# Editing a minibinder against a bacterial PilZ domain

An arginine carried its positive charge on one of the strands that formed most of this binding site, in company with valines, threonines and other charged side chains. The target was a bacterial PilZ domain-containing protein, possibly a single domain of a longer chain, and the binder was a 94-residue miniprotein. All structures and effects on binding described here are estimates from a structure prediction model, and none was measured.

Target sequence: MAYTGPERRRYPRIDGRFVVSYRLLDDENNVDVTQTKNLSIGGLLFTTNRPFEVGSNIALEIRLPYDRSPIMLICKVVDSREITKNLIYDTRVKFIATDKRHIKTLSQTVDFYLKKGDTK

Starting binder sequence: DERELFFEIADFAQEQLEKFEKGLTADELLEDIKKFAKERGEDVNDRELIKKILEILILFYYSSDNKNERFLEILKPVFEAFGFDSEEYFRVNQ

In silico complex, binder last:
Amino acid sequence: MAYTGPERRRYPRIDGRFVVSYRLLDDENNVDVTQTKNLSIGGLLFTTNRPFEVGSNIALEIRLPYDRSPIMLICKVVDSREITKNLIYDTRVKFIATDKRHIKTLSQTVDFYLKKGDTK
Amino acid sequence: DERELFFEIADFAQEQLEKFEKGLTADELLEDIKKFAKERGEDVNDRELIKKILEILILFYYSSDNKNERFLEILKPVFEAFGFDSEEYFRVNQ
């Protein structure tokens, strides 16, 4: 597989509040739900109520507007920044080892939002 | 299924923030929470369910780009109506 360049913003990002469930990959019992702030085919930014250590692996399910079934993504934390002291964090992840069909669905969603410019 | 309920709570929270932008009141939010629980066969006095709903509402408020502090103003009486201490959840006291 060719180099993707995951450490830099190589993919357009859309602003969107998509519902996700998430857990640390090694912590089956601590599943929670939140929403994204933005999304690309390579990663997403979502709001968490605690920080996550850079390099942590997250099992994440995202529900996209057209598809009723959530898409499972395995992610790696690249940043977790405190927004409201001890309460709210912006956590950014990149997708690792994702099914090709899921990437296509993500790409279609990103393209739809880019072409529309806004959705209400 | 607990995961499915969490997705439904998240959908509900997004809807309430949209309604807030259009003039949602504290009384309306309170009734919407009660209706949400009742429609799912849940006890509207289920402390853990109500707490989760309120927690997600706060989380989604803080994740929005244009935070309107009036949403916190309608959340406080809703917390109190369900018997929760809003100070414990807002962390506004530093």

The starting design presented its first and third helices to the target. Helix 1 laid Phe6, Phe7 and Ala10 over the surface around target Val19 and Val33, while Arg3 and Asp11 formed salt bridges with target Glu61 and Arg63, respectively. Helix 3 brought Leu59 and Phe60 against the neighbouring threonines, and the binder's Tyr62 and Arg91 reached target Leu87. Each trial was built on the best design so far, called the template, and compared with it. All edited positions belong to the binder.

## Trial 1: Phe60Gln

Phe60Gln gave a far worse predicted binder. In the template, this helix 3 phenylalanine lay against target Thr34 and Gln35, whereas the variant could not be placed reliably on the target. Although both target residues are polar, their carbon atoms can support a flat ring, and a flexible amide probably covered them poorly. The edit was discarded.

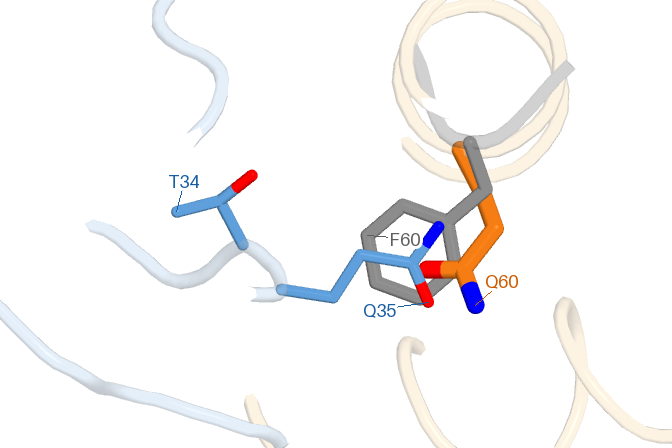
Phe60Gln beside target Thr34 and Gln35, with the variant laid onto the earlier design's pose, the old side chain gray, the new one orange and the target's residues blue. Throughout, dashed lines are the polar contacts of just the one model drawn; a bond that most other predictions lack is treated as absent in the text.

## Trial 2: Lys52Arg + Arg91Ala

The Lys52Arg + Arg91Ala variant was built from the template and was modelled as much the weaker binder. Lys52, on helix 3, had formed a salt bridge with target Asp32, and the loop residue Arg91 had rested on target Leu87. No dependable arrangement of the complex emerged. Arginine preserves the charge at 52 but changes its shape, while alanine removes most of the side chain at 91. Either could have been responsible, and neither was kept.

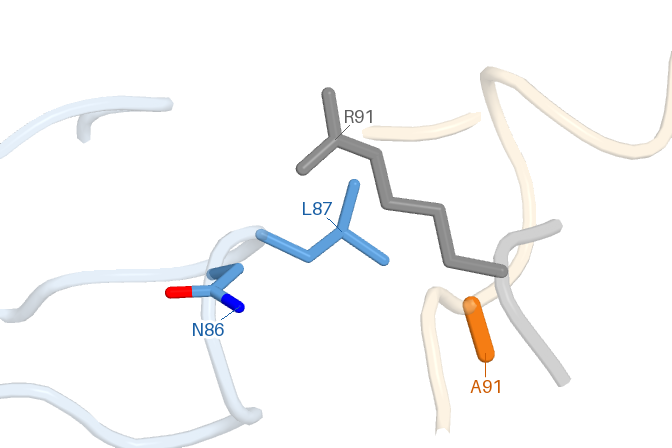
Arg91Ala, shown with target Asn86 and Leu87.

## Trial 3: Leu59Phe

With Leu59Phe in place, the binder was predicted to underperform the template by a wide margin. Leucine had fitted against target Thr47 and Asn49 from helix 3, but with phenylalanine the binder's position became uncertain. A rigid aromatic ring may have been difficult to accommodate in a space suited to a smaller, branched side chain. Leu59 was retained.

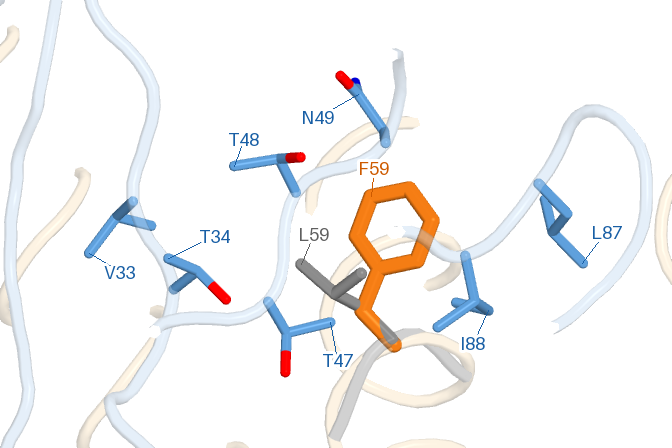
Leu59Phe among target Val33, Thr34, Thr47, Thr48, Asn49, Leu87 and Ile88.

## Trial 4: Lys52Glu

The computed affinity for Lys52Glu was severely compromised. The edit replaced the positive partner of target Asp32 with another carboxylate, and the model found no convincing way to dock the variant. Turning a salt bridge into a repulsion is a plausible explanation, and the lysine stayed.

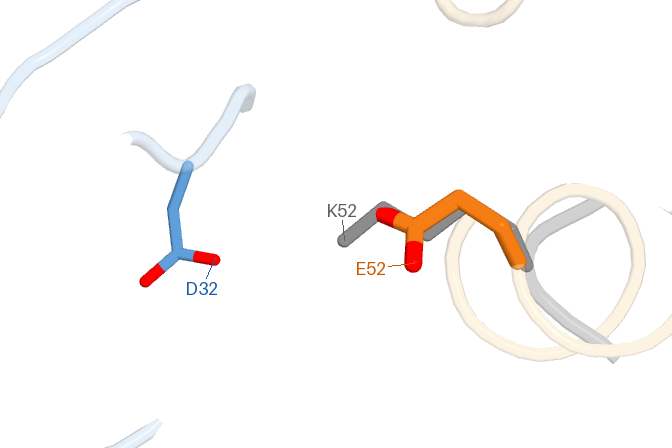
Lys52Glu, shown with target Asp32.

## Trial 5: Gln14Met

For the Gln14Met variant, predicted affinity fell relative to the template. From helix 1, glutamine had hydrogen-bonded to target Gln35 and to the backbone of target Arg17. Methionine is of similar length but has no hydrogen-bond donor in its side chain, which may explain why the complex was no longer well defined. The edit was dropped.

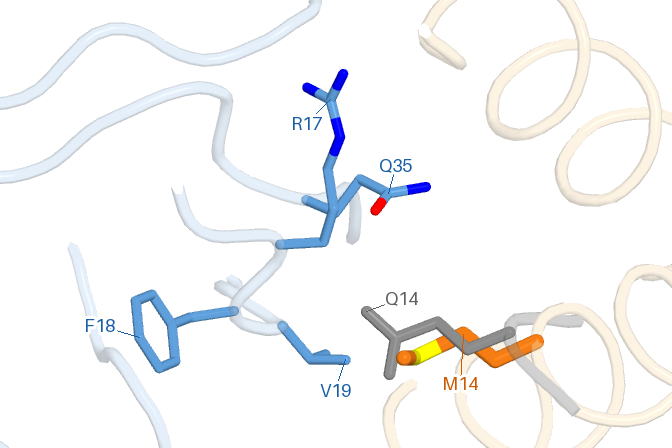
Gln14Met near target Arg17, Phe18, Val19 and Gln35.

## Trial 6: Ala10Arg

Ala10Arg produced a far worse binder in the model. The alanine methyl group on helix 1 had nestled against target Val19 and Val33, and its replacement left no trustworthy binding geometry. This close, nonpolar contact probably offered too little room for a long side chain, let alone a charged one. The template was unchanged.

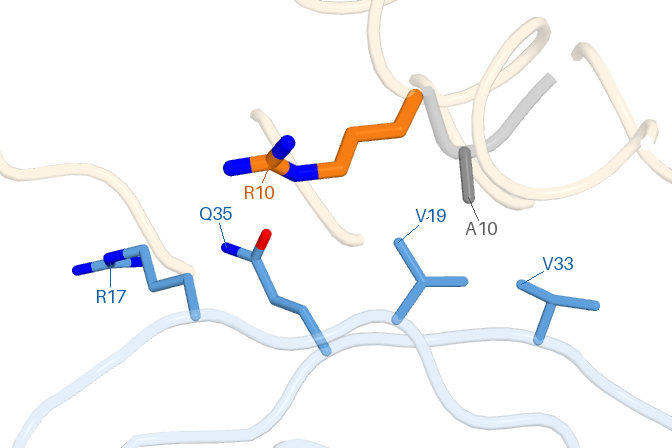
Ala10Arg near target Arg17, Val19, Val33 and Gln35.

## Trial 7: Ala10Phe + Ser64Gly

Built from the same template, Ala10Phe + Ser64Gly was expected to bind far more weakly, and it too could not be positioned with confidence. Phenylalanine matches the nonpolar character of target Val19 and Val33, so the result suggested, together with the arginine variant, that size mattered at position 10. However, Ser64, which had only grazed target Arg17, lay in a loop that glycine could have loosened. The effects could not be separated, and both edits were set aside.

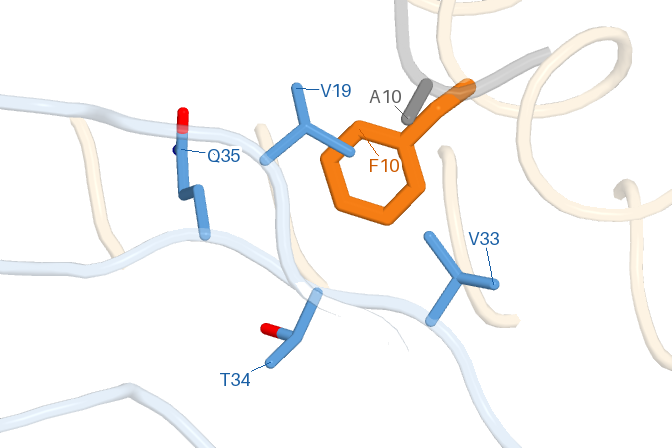
Ala10Phe near target Val19, Val33, Thr34 and Gln35.

## Trial 8: Asp65Lys

With Asp65Lys in place, the binder outperformed the template in the prediction. The aspartate, in the loop after helix 3, had formed a salt bridge with target Arg17. Lysine gave up that pairing and lay against the arginine instead, while the binder's Leu59 gained contact with target Thr48. Charge alone would have suggested the opposite outcome. Exposed salt bridges often contribute little, and the hydrocarbon portion of lysine may have offered more useful packing. This variant became the template.

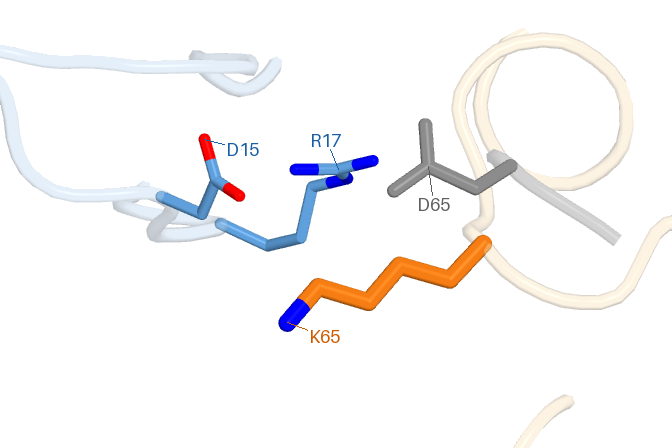
Asp65Lys, shown with target Asp15 and Arg17.

## Trial 9: Glu87Ser

Predicted affinity for Glu87Ser was improved. The binder's loop glutamate had made no persistent contact, and serine only brushed the target's Leu87. Elsewhere, Phe60 gained packing on target Val19 and a backbone hydrogen bond to target Gln35. Against this, Leu59 and Ser63 lost contact with target Thr34 and Thr47, respectively, and the binder's Lys67 approached the like charge of target Lys37. Local contacts did not explain the gain, which may have reflected a small resettling of the interface. The edit was carried forward.

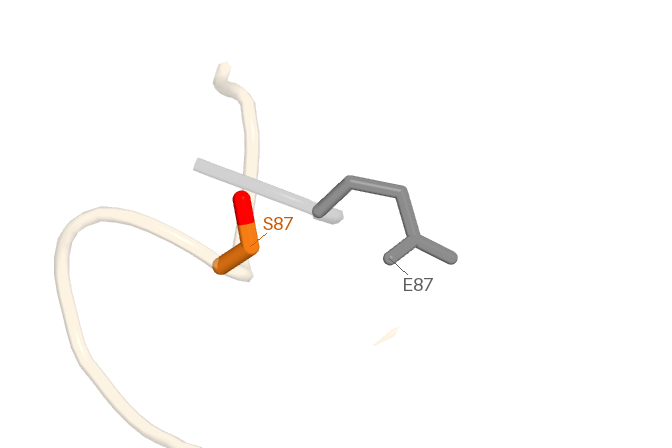
Glu87Ser, with no target residue close enough to be drawn.

## Trial 10: Phe6Ala

For the Phe6Ala variant, modelled affinity declined. The helix 1 ring had spanned target Val31, Asp32 and Val33, of which alanine reached only Val33. The binder's Phe60 also lost target Val19, and at target Leu87 a contact from Tyr89 appeared as that from Arg91 disappeared. Position 6 seemed to need enough length to cover this stretch of the target, and the edit was rejected.

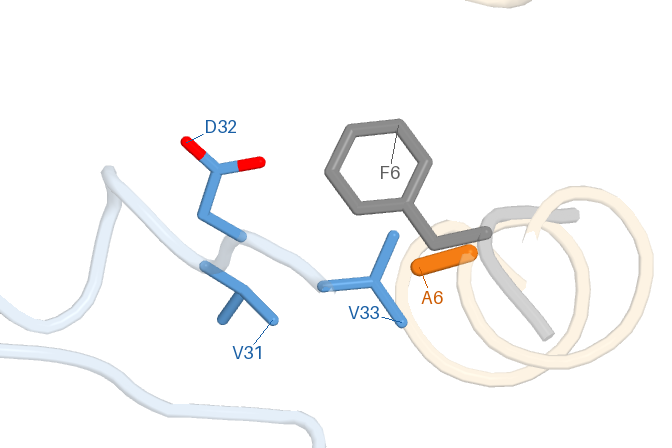
Phe6Ala against target Val31, Asp32 and Val33.

## Trial 11: Phe60Leu + Glu88Ala

Phe60Leu + Glu88Ala yielded a much worse predicted binder, with no reliable placement on the target. Phe60 had by then been covering target Val19, Thr34 and Gln35, whereas the binder's loop residue Glu88 had scarcely met target Leu87. Given the glutamine result at position 60, loss of the ring was the likelier cause, which would mean that hydrophobicity alone was insufficient there. Leucine was not tested alone, however, and neither edit was adopted.

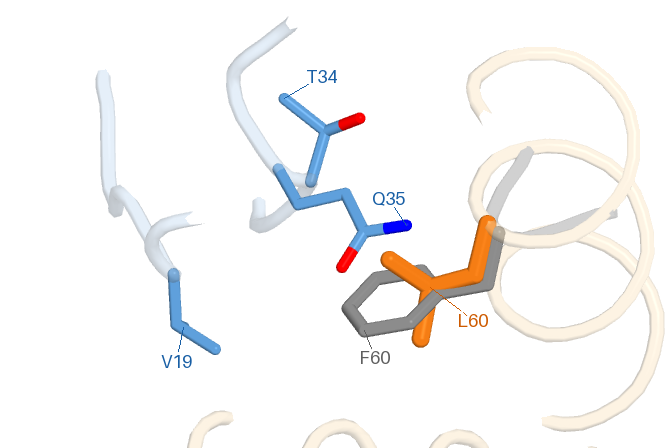
Phe60Leu beside target Val19, Thr34 and Gln35, with the variant laid onto the earlier design's pose.

## Trial 12: Phe7Trp + Phe60Ala

The Phe7Trp + Phe60Ala variant was computed to be by far the weaker binder, and its docking was again unresolved. Phe7 had sat on target Val19 and Ser21, and Phe60 had shared the same valine. Tryptophan may have crowded the first position while alanine left a gap at the second. Because changing Phe60 alone had already been so damaging, little could be concluded about tryptophan. Both phenylalanines remained.

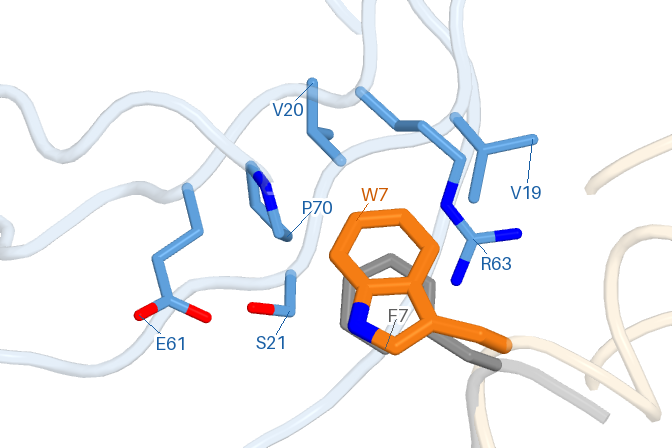
Phe7Trp near target Val19, Val20, Ser21, Glu61, Arg63 and Pro70.

## Trial 13: Phe6Met + Gln14Arg

With Phe6Met + Gln14Arg in place, the binder was predicted to surpass the template. Methionine preserved the contacts with target Val31, Asp32 and Val33, so an aromatic ring appeared unnecessary at position 6. Gln14 had only lightly touched the target in this template, and arginine restored the hydrogen bonds to target Gln35 and the backbone of target Arg17. Its reach and multiple donors may have outweighed its proximity to the positive charge of target Arg63. Neither edit could be credited alone, and both entered the template.

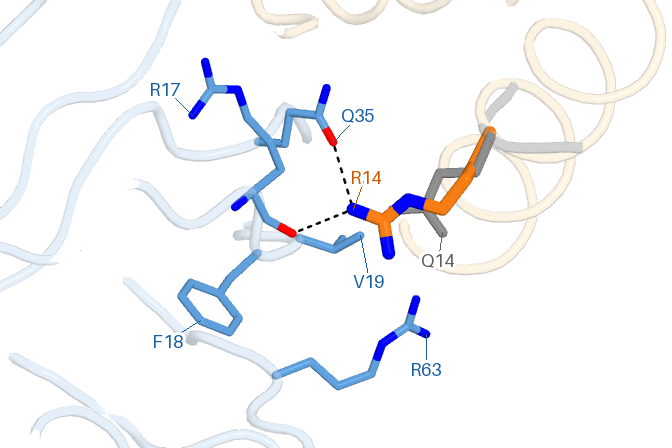
Gln14Arg near target Arg17, Phe18, Val19, Gln35 and Arg63.

## Trial 14: Arg14Lys + Tyr89Phe

Expected affinity for Arg14Lys + Tyr89Phe was compromised. Lysine kept the hydrogen bond to the backbone of target Arg17 but not that to target Gln35, perhaps because a compact amine bridges less well than a guanidinium group. The binder's loop position 89 stayed marginal, with a faint contact at target Leu87 and none remaining at Ile88. Helix 3 gained some contacts and lost others, including that of Phe60 with target Val19, and Lys65 lost a hydrogen bond it had acquired to the backbone of target Asp15. The pair was not kept.

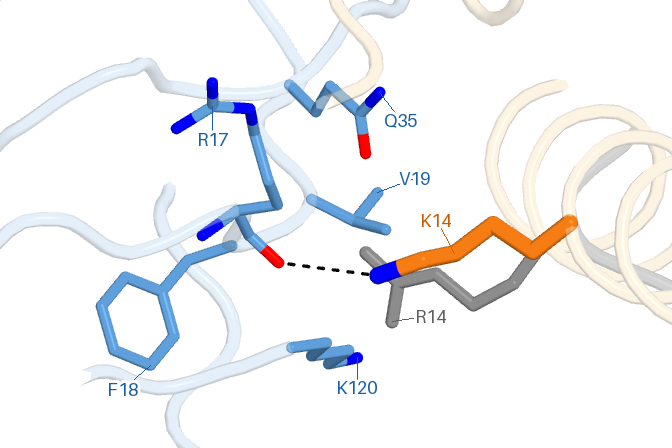
Arg14Lys near target Arg17, Phe18, Val19, Gln35 and Lys120.

## Trial 15: Arg14Leu + Lys65Gln

For the Arg14Leu + Lys65Gln variant, predicted affinity dropped below that of the template. Leucine made neither of the arginine's hydrogen bonds and merely skimmed target Val19 and Gln35. Glutamine at 65 still lay on target Arg17 but no longer packed against or bonded to target Asp15. Helix 3 contacts shifted much as in the preceding trial. The result agreed with a preference for hydrogen-bond donors at 14, although either edit could have contributed, and both were discarded.

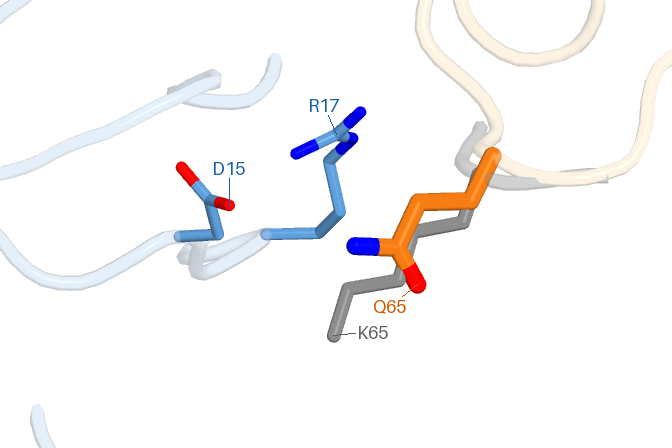
Lys65Gln, shown with target Asp15 and Arg17.

## Trial 16: Glu55Arg + Ile56Ala

Glu55Arg + Ile56Ala made a better predicted binder. On helix 3, Glu55 had hardly reached target Asn49, whereas arginine packed against it and formed a salt bridge with target Asp32. Alanine at 56 kept only a trace of isoleucine's contact with target Val33. The binder's Lys52 gained a hydrogen bond to the backbone of target Val31, and Phe7 and Leu59 extended their packing, while Ser63 and Lys65 gave up some contacts. The charge reversal plausibly suited the nearby aspartate, and the smaller neighbour may have made room, but their shares were unknown. Both edits were carried forward.

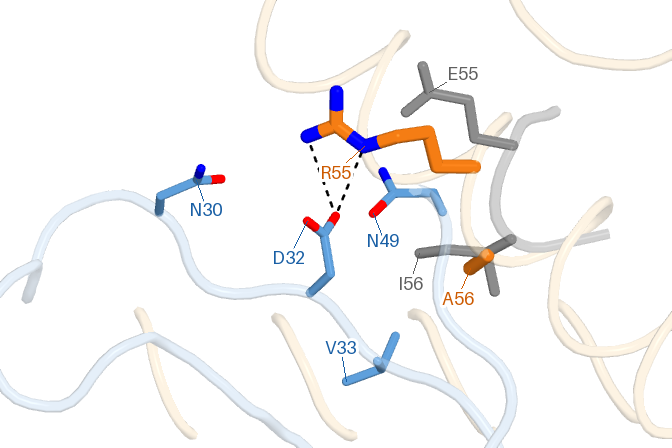
Glu55Arg + Ile56Ala near target Asn30, Asp32, Val33 and Asn49.

## Trial 17: Leu59Tyr

The Leu59Tyr variant, built from this new template, was modelled as the weaker binder. Leucine had packed against target Thr34, Thr47, Thr48 and Asn49. Tyrosine added hydrogen bonds to target Asp32 and Asn49 but lost Thr47, and the binder's Arg55 lost its contact with Asn49, although Ser63 regained some packing. As with phenylalanine, the ring probably fitted less well than leucine, and the new hydrogen bonds did not appear to compensate. The edit was not adopted.

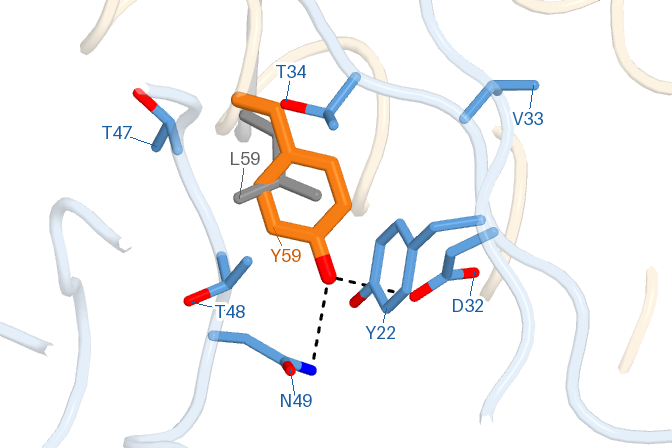
Leu59Tyr among target Tyr22, Asp32, Val33, Thr34, Thr47, Thr48 and Asn49.

## The resulting design

The best design overall came from trial 16 and differed from the start by Phe6Met + Gln14Arg + Glu55Arg + Ile56Ala + Asp65Lys + Glu87Ser. It was predicted to bind far better than the starting design, and its interface was modelled with confidence.

Final binder sequence: DERELMFEIADFAREQLEKFEKGLTADELLEDIKKFAKERGEDVNDRELIKKILRALILFYYSSKNKNERFLEILKPVFEAFGFDSSEYFRVNQ

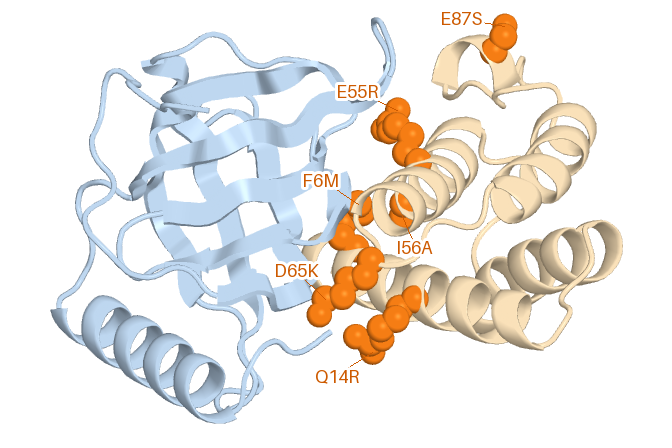
The whole final complex, with the target pale blue, the binder pale orange and the side chains that differ from the start as orange spheres.

## What the target wants from a binder

The predictions favored closely fitted nonpolar side chains along the target's strands. These were phenylalanine at binder position 60 over target Val19, Thr34 and Gln35, leucine at 59 against the target's threonines, and a small residue at 10 against target Val19 and Val33. Position 6 suited a long hydrophobic side chain such as methionine or phenylalanine. Phe7 and the salt bridges from the binder's Arg3 and Asp11 also carried the final interface, but were not tested in isolation.

Around this core, the predictions favored positive charge at 52 and 55 near target Asp32, with Arg55 tested only alongside Ala56. They also favored lysine over aspartate at 65 and serine over glutamate at 87. Arginine was the preferred residue at 14, though only as part of a paired edit, and its hydrogen bonds were not evident in the final model.

The changes to avoid, on the same computed evidence, were removing the ring at 60, introducing a ring at 59, enlarging 10, shortening 6 to alanine, making 14 nonpolar and placing an acid at 52.